The target is the GrpE protein homolog from Dothideomycetes, possibly just one domain of it.

Target sequence: MTDKILMATLKKHGLERFDPSPELERFDPNVHEAVFQTPMPDKEDGVCFFTQQKGFLLNGRVLRAAKVGVVKNS

Starting nanobody, numbered sequentially along the chain: QVQLQESGGGLVQPGGSLRLSCAASGSIFIPEVMGWYRQVPGKERELVATINSEGGTYFADSARGRFTISRGNAKNTVYLQMNNLKPEDTAVYYCWSVDDSPGNEQTWGQGTQVTVSS

Predicted structure:
């Protein structure tokens, strides 16, 4: 009972999933967790090119970081 | 620990096709990300394709449109279908995985040779 009410309340208060890789967001350790890095000469160093697990925001604050693959050029 | 076993490499003519397979074993956990890298001697390994546990994919520009990646029903197997192969696709292809453990443990296969030559 309590868990259902809490989850419904969180949804009503702006609980949102986010995915940084479609827009190639720059890696930010406050919102992303890098789970692997790889060189990609055709992309800007430090962008999130792949999402292993989407993140969550609650009212604009990061509730859980997105787990991402990040470009690392040298 | 997770172990990766590749198969399907070989010699093929330009314009031909190969299908690489890779099976993960040695863990009760399904890898969260699986994929393929390739390496030409004297160069760094380069990413070819990745796939997450929900079927989301990424392809390097050199592979996009010619290669597809998929996971088997149990999600512990990954396949790379390579079509319209070119001599520049010649490389050792490595299966690779990342699990969802706290350390995000990565595992590499031993590699399988793909040679595209007339």

Every structure here is computed, and every gain, loss or tie in binding is a prediction rather than a measurement.

The first variant changes the binder's isoleucine 51 to glutamine and glycine 56 to isoleucine, and the predicted verdict is weaker binding. Both CDR2 positions only graze the target's Phe50, before and after. Over in CDR3, the binder's Val98 loses contact with target Phe36, so the cost may be indirect. The starting design remains the current lead.

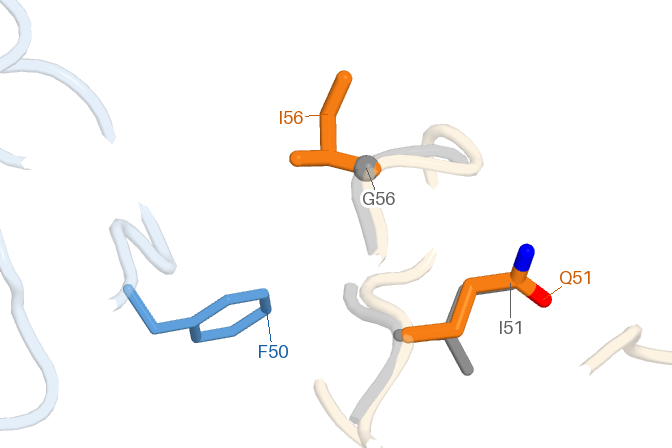
Glycine 56 to isoleucine and isoleucine 51 to glutamine near target Phe50, with old side chains gray, new ones orange and target residues blue. Dashes in these pictures mark polar contacts in a single prediction; the text counts only contacts that most of the models share.

In terms of binding, valine 98 to isoleucine with aspartate 100 to proline presumably leaves the nanobody on par with the current lead. The larger Ile98 touches the target's Val35 as well as Phe36, while Pro100 gives up a salt bridge to target Lys67. Gain and loss may cancel, or both may be minor. Neither replacement is kept.

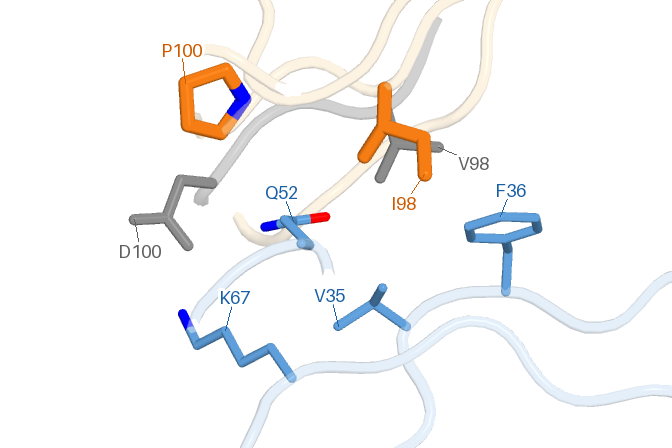
Valine 98 to isoleucine and aspartate 100 to proline, with target Val35, Phe36, Gln52 and Lys67.

Next the binder is altered by isoleucine 51 to glutamine and asparagine 104 to aspartate, and its modelled grip loosens. No reliable pose emerges. Asn104 in CDR3 had hydrogen-bonded to the target's Glu33 and rested against Val35, and an aspartate could be repelled by that glutamate. However, Gln51 has now appeared in two weaker variants and may share the blame.

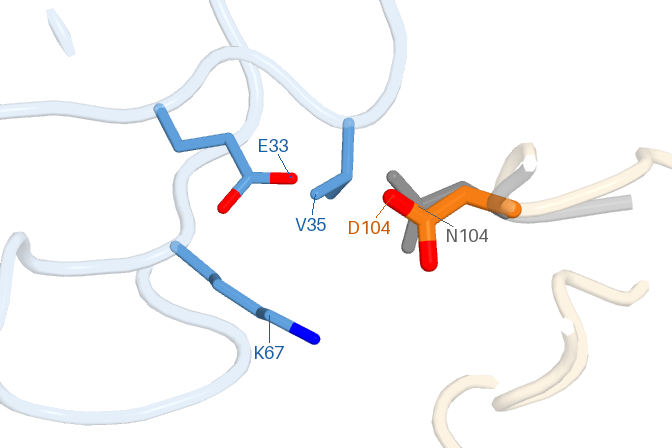
Asparagine 104 to aspartate, with target Glu33, Val35 and Lys67.

The binder with glutamate 32 to leucine and threonine 57 to leucine is expected to match the current lead. In CDR1, Leu32 lies against the target's Gln52 as the glutamate did, suggesting that this contact needs no charge. Position 57 still just brushes target Phe50. The binder's Val33 picks up target Phe36, its Leu47 loses target Thr38, and the lead stays.

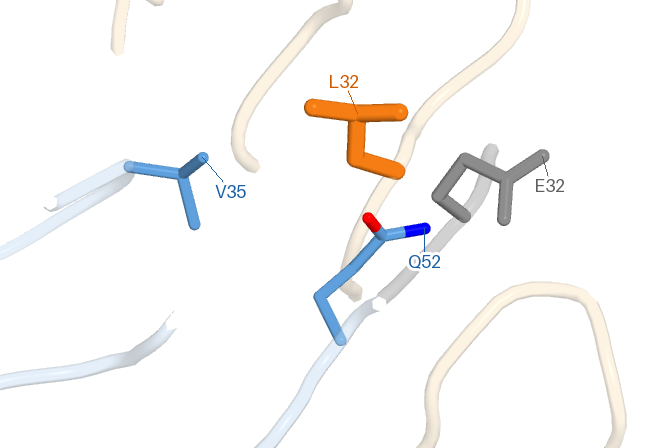
Glutamate 32 to leucine, with target Val35 and Gln52.

With asparagine 52 to isoleucine and glycine 56 to glutamine, predicted affinity falls sharply, and the binder can no longer be placed with confidence. Its Asn52 had leaned on the target's Phe50 and hydrogen-bonded to the backbone of Thr51. An isoleucine side chain cannot make that bond, though crowding from Gln56 could also contribute.

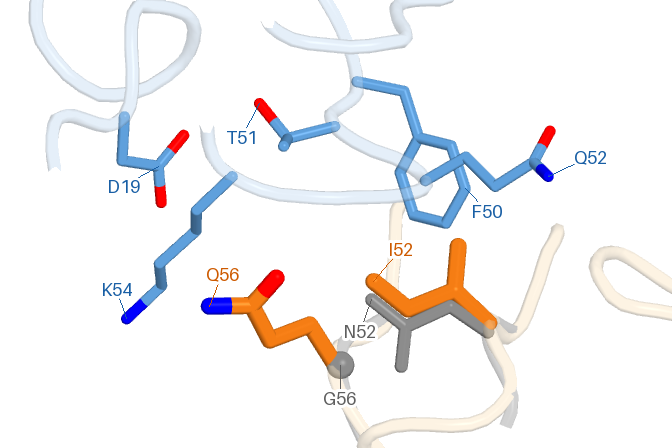
Asparagine 52 to isoleucine and glycine 56 to glutamine, laid onto the earlier pose, with target Asp19, Phe50, Thr51, Gln52 and Lys54.

For glycine 56 to phenylalanine with tyrosine 58 to leucine, the computed verdict is strongly destabilizing for binding. The pose becomes uncertain. The binder's Tyr58 had spread its ring across the target's Met40, Lys43, Phe49 and Phe50, a largely greasy patch that leucine probably covers less well. A bulky ring replacing the flexible Gly56 is a second suspect.

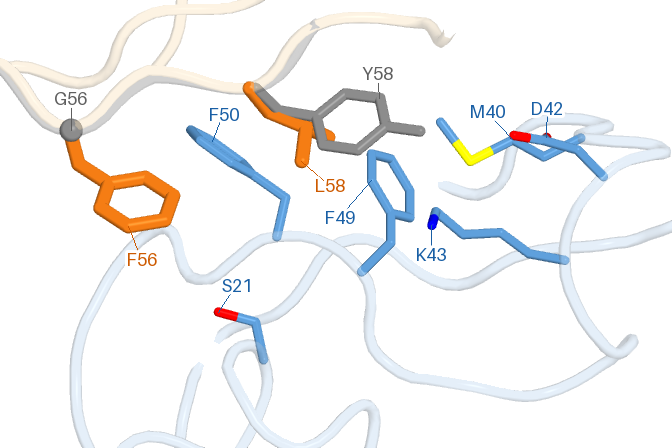
Tyrosine 58 to leucine and glycine 56 to phenylalanine, laid onto the earlier pose, with target Ser21, Met40, Asp42, Lys43, Phe49 and Phe50.

Threonine 50 to arginine, together with valine 98 to isoleucine, presumably makes the binder inferior to the current lead. There is no dependable pose to inspect, but Ile98 was tolerated earlier, which points toward the arginine. The binder's Thr50 sits against the target's Phe50, where a long, charged side chain may be hard to accommodate.

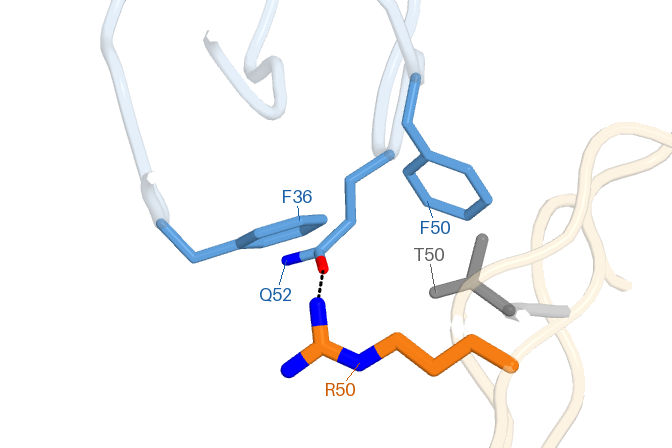
Threonine 50 to arginine, with target Phe36, Phe50 and Gln52.

The binder is then altered by tyrosine 58 to phenylalanine and valine 98 to leucine, which tightens its predicted grip. Phe58 keeps the tyrosine's contacts with target Met40, Lys43, Phe49 and Phe50, so the hydroxyl appears dispensable. Leu98 reaches the target's Val35 in addition to Phe36. Both replacements put more hydrophobic side chains against hydrophobic surfaces, and their shares of the gain cannot be separated. This variant becomes the current lead.

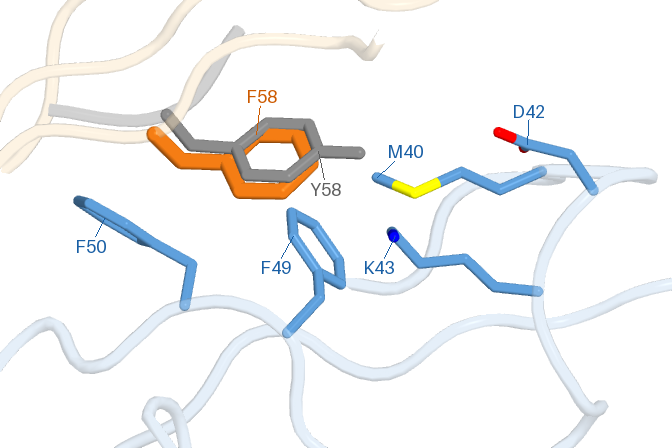
Tyrosine 58 to phenylalanine, with target Met40, Asp42, Lys43, Phe49 and Phe50.

The variant with threonine 50 to serine and phenylalanine 58 to arginine is predicted to underperform the current lead by a wide margin, with no trustworthy pose. Serine lacks a methyl group that may help cover the target's Phe50. Arginine brings charge to the greasy patch, close to the target's likewise positive Lys43. Either could be costly.

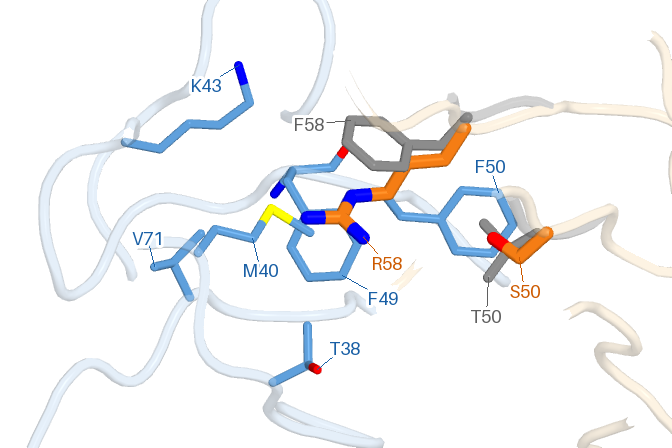
Phenylalanine 58 to arginine and threonine 50 to serine, laid onto the earlier pose, with target Thr38, Met40, Lys43, Phe49, Phe50 and Val71.

With threonine 50 to glycine and phenylalanine 58 back to tyrosine, computed affinity drops steeply and the placement is again unclear. Tyrosine at this position was compatible with the starting complex, so glycine is the likelier cause. It removes a side chain that touched the target's Phe50 and may also make the binder's strand floppier.

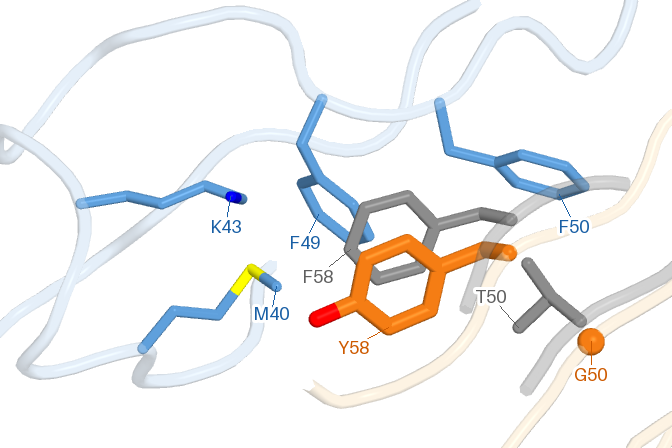
Phenylalanine 58 to tyrosine and threonine 50 to glycine, with target Met40, Lys43, Phe49 and Phe50.

Aspartate 100 to leucine with asparagine 104 to glycine earns a neutral verdict for predicted binding. Leu100 trades the salt bridge to target Lys67 for contact with Val35 and Gln52, while Gly104 lets go of target Val35. For a second time, the salt bridge disappears without a net penalty. The current lead is unchanged.

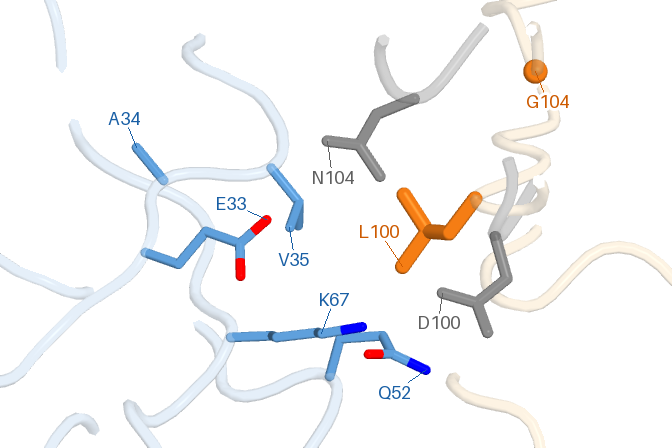
Aspartate 100 to leucine and asparagine 104 to glycine, with target Glu33, Ala34, Val35, Gln52 and Lys67.

As far as binding goes, threonine 50 to alanine with asparagine 52 to histidine presumably leaves the nanobody far behind the current lead. No convincing pose is found. Both original residues touched the target's Phe50. Alanine offers that ring less surface, and the bulkier histidine may be unable to reproduce the asparagine's hydrogen bond to the backbone of target Thr51.

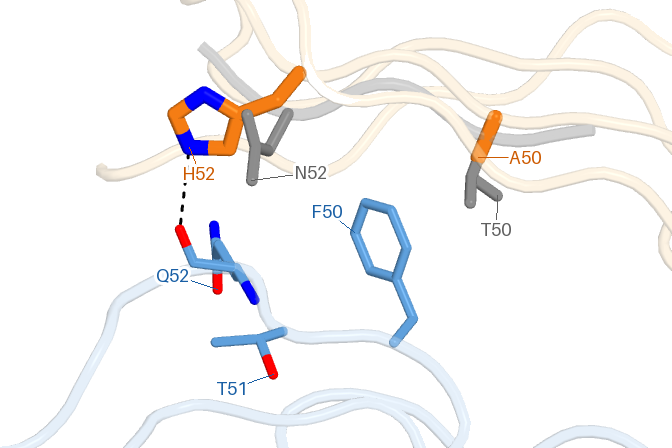
Asparagine 52 to histidine and threonine 50 to alanine, with target Phe50, Thr51 and Gln52.

When the binder is altered by leucine 98 to glycine and asparagine 104 to serine, its modelled grip loosens greatly and its position becomes doubtful. Since even glycine was tolerated at 104, albeit alongside Leu100, suspicion falls mainly on position 98. Removing the leucine would leave the target's Val35 and Phe36 less well covered.

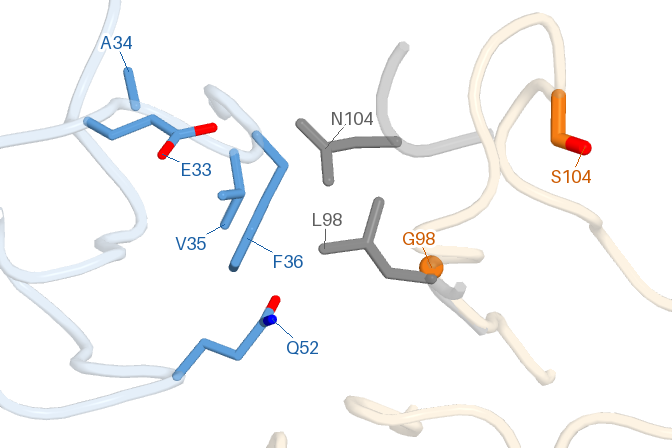
Leucine 98 to glycine and asparagine 104 to serine, laid onto the earlier pose, with target Glu33, Ala34, Val35, Phe36 and Gln52.

The binder with isoleucine 51 to tryptophan and phenylalanine 58 to glutamate is expected to fall well short of the current lead, and it yields no reliable pose. Glutamate puts a charge where a ring had met the target's Met40, Phe49 and Phe50, and nearby Lys43 apparently does not rescue the variant. The binder's Ile51 hardly touches the target, but a tryptophan there could distort CDR2.

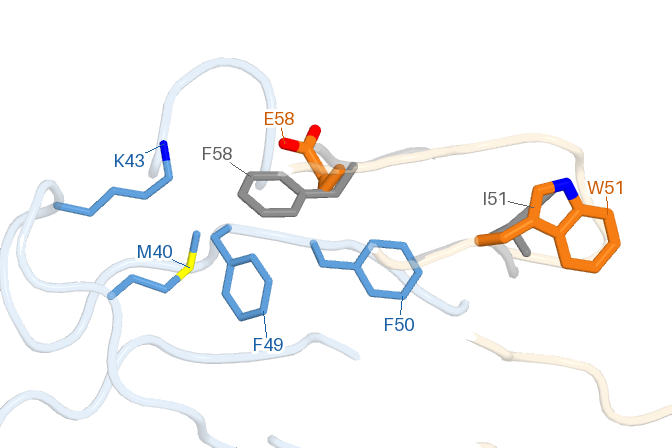
Phenylalanine 58 to glutamate and isoleucine 51 to tryptophan, with target Met40, Lys43, Phe49 and Phe50.

With leucine 98 to phenylalanine and aspartate 100 to glycine, predicted affinity plunges, and no pose can be trusted. Other variants did without the salt bridge to target Lys67, so its loss seems an incomplete explanation. A rigid ring may fit poorly against the target's Val35 and Phe36, or glycine may unsettle CDR3.

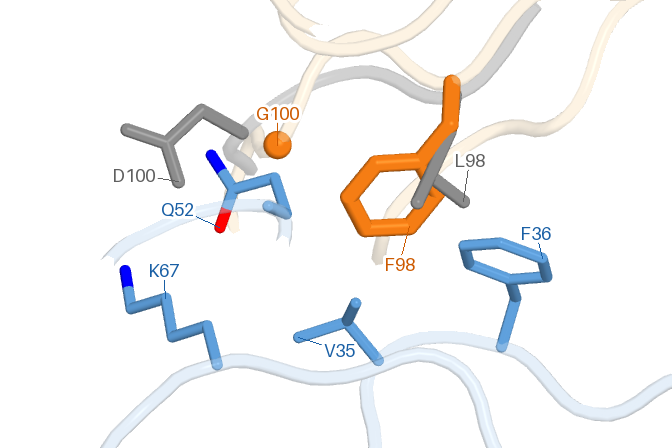
Leucine 98 to phenylalanine and aspartate 100 to glycine, with target Val35, Phe36, Gln52 and Lys67.

For threonine 50 to isoleucine with glutamate 54 to asparagine, the computed verdict is stabilizing for binding. Isoleucine is branched like threonine but larger and nonpolar, and it touches the target's Phe36 as well as Phe50. The binder's Asn52 also gains a hydrogen bond to the backbone of target Gln52. Position 54 makes no lasting contact either way, so Ile50 is the more visible explanation, though it was not tested alone. Both replacements pass into the current lead.

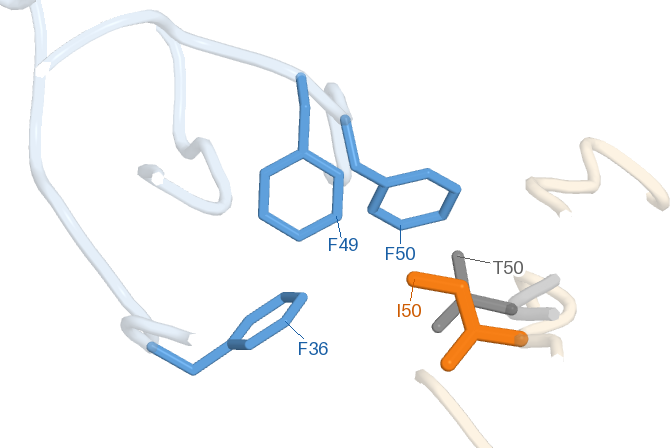
Threonine 50 to isoleucine, with target Phe36, Phe49 and Phe50.

Isoleucine 50 to proline with glycine 56 to tyrosine presumably makes the binder far inferior to the current lead. Pro50 keeps target Phe50 but loses Phe36, while Tyr56 finds target Lys54. The binder's Asn52 and Phe58 both come away from target Phe50, Asn52 loses its bond to the Thr51 backbone, and the binder's Arg64 ends up near the like-charged target Lys43. Such widespread changes suggest a distorted CDR2, as proline in a strand can readily cause.

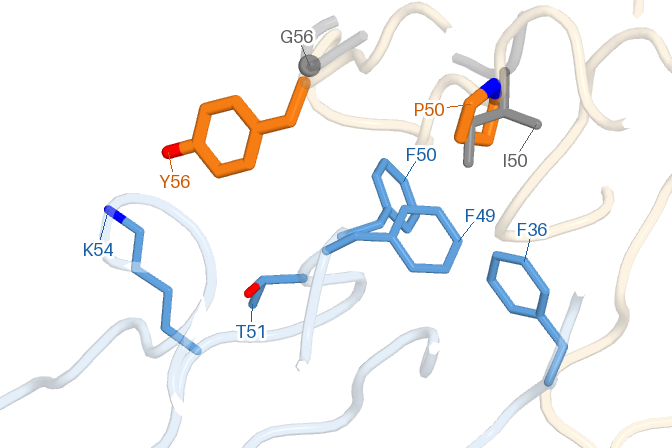
Isoleucine 50 to proline and glycine 56 to tyrosine, with target Phe36, Phe49, Phe50, Thr51 and Lys54.

The binder is next altered in CDR1, by phenylalanine 29 to serine and glutamate 32 to threonine, and its predicted grip tightens. The contacts do not explain why. Position 29 has no steady partner before or after, Thr32 only skims the target's Gln52 where the glutamate lay against it, and the binder's Asn52 loses its bond to the backbone of target Thr51. This variant becomes the current lead.

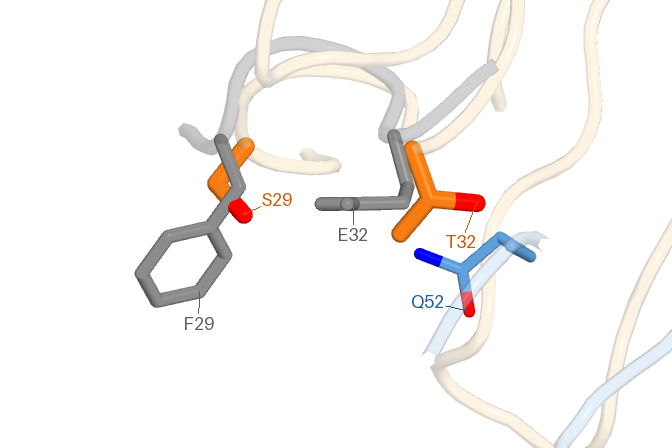
Glutamate 32 to threonine and phenylalanine 29 to serine, with target Gln52.

The variant with threonine 57 to phenylalanine and leucine 98 to valine is predicted to bind far less well than the current lead. The shorter Val98 retains target Val35 but loses Phe36, while Phe57 merely grazes target Phe50, as the threonine did. The binder's Ile50 gains target Phe49, but its Asn52 loses the bond to the backbone of target Gln52. Reduced reach at 98 is a plausible cause, although Phe57 may also disturb CDR2.

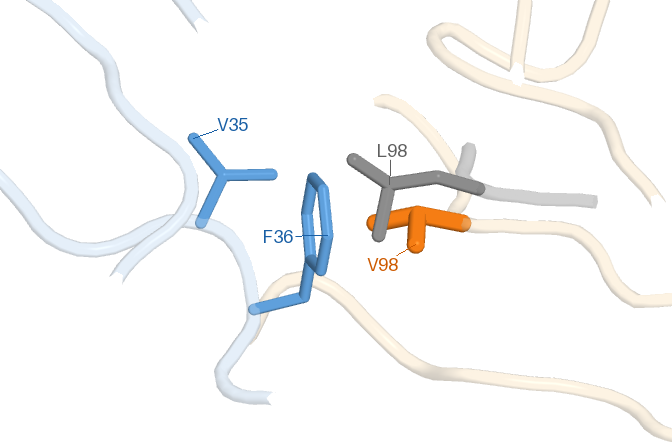
Leucine 98 to valine, with target Val35 and Phe36.

The best design overall therefore carries phenylalanine 29 to serine, glutamate 32 to threonine, threonine 50 to isoleucine, glutamate 54 to asparagine, tyrosine 58 to phenylalanine and valine 98 to leucine. It is predicted to bind far better than the starting nanobody, with a confidently modelled interface.

Final sequence: QVQLQESGGGLVQPGGSLRLSCAASGSISIPTVMGWYRQVPGKERELVAIINSNGGTFFADSARGRFTISRGNAKNTVYLQMNNLKPEDTAVYYCWSLDDSPGNEQTWGQGTQVTVSS

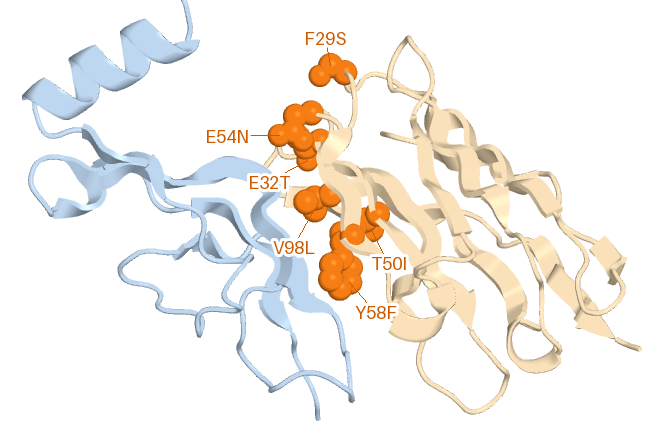
The whole final complex, with the target pale blue, the binder pale orange and side chains that differ from the start as orange spheres.

For this target, the predictions favor well-fitted hydrophobic side chains over Val35, Phe36, Met40, Phe49 and Phe50. On the binder, that means an aromatic ring at 58, isoleucine at 50 to span target Phe36 and Phe50, and leucine at 98 to cover target Val35 and Phe36. They also favor keeping the binder's Asn52, which in the final model hydrogen-bonds to both the backbone and side chain of target Gln52. The binder's Val33, Tyr37, Leu47 and Trp96 support these contacts, with Tyr37 hydrogen-bonding to target Thr38, but none was varied. Binder positions 100 and 104 seem more forgiving, and the salt bridge to target Lys67 is absent from the final model.

The predictions disfavor charge at binder positions 50 and 58, very small residues or proline at 50, and glycine, valine or phenylalanine in place of Leu98. Every variant that replaced the binder's Ile51 or Gly56 also fared worse. Because the replacements all came in pairs, these preferences are inferences from the pattern across variants.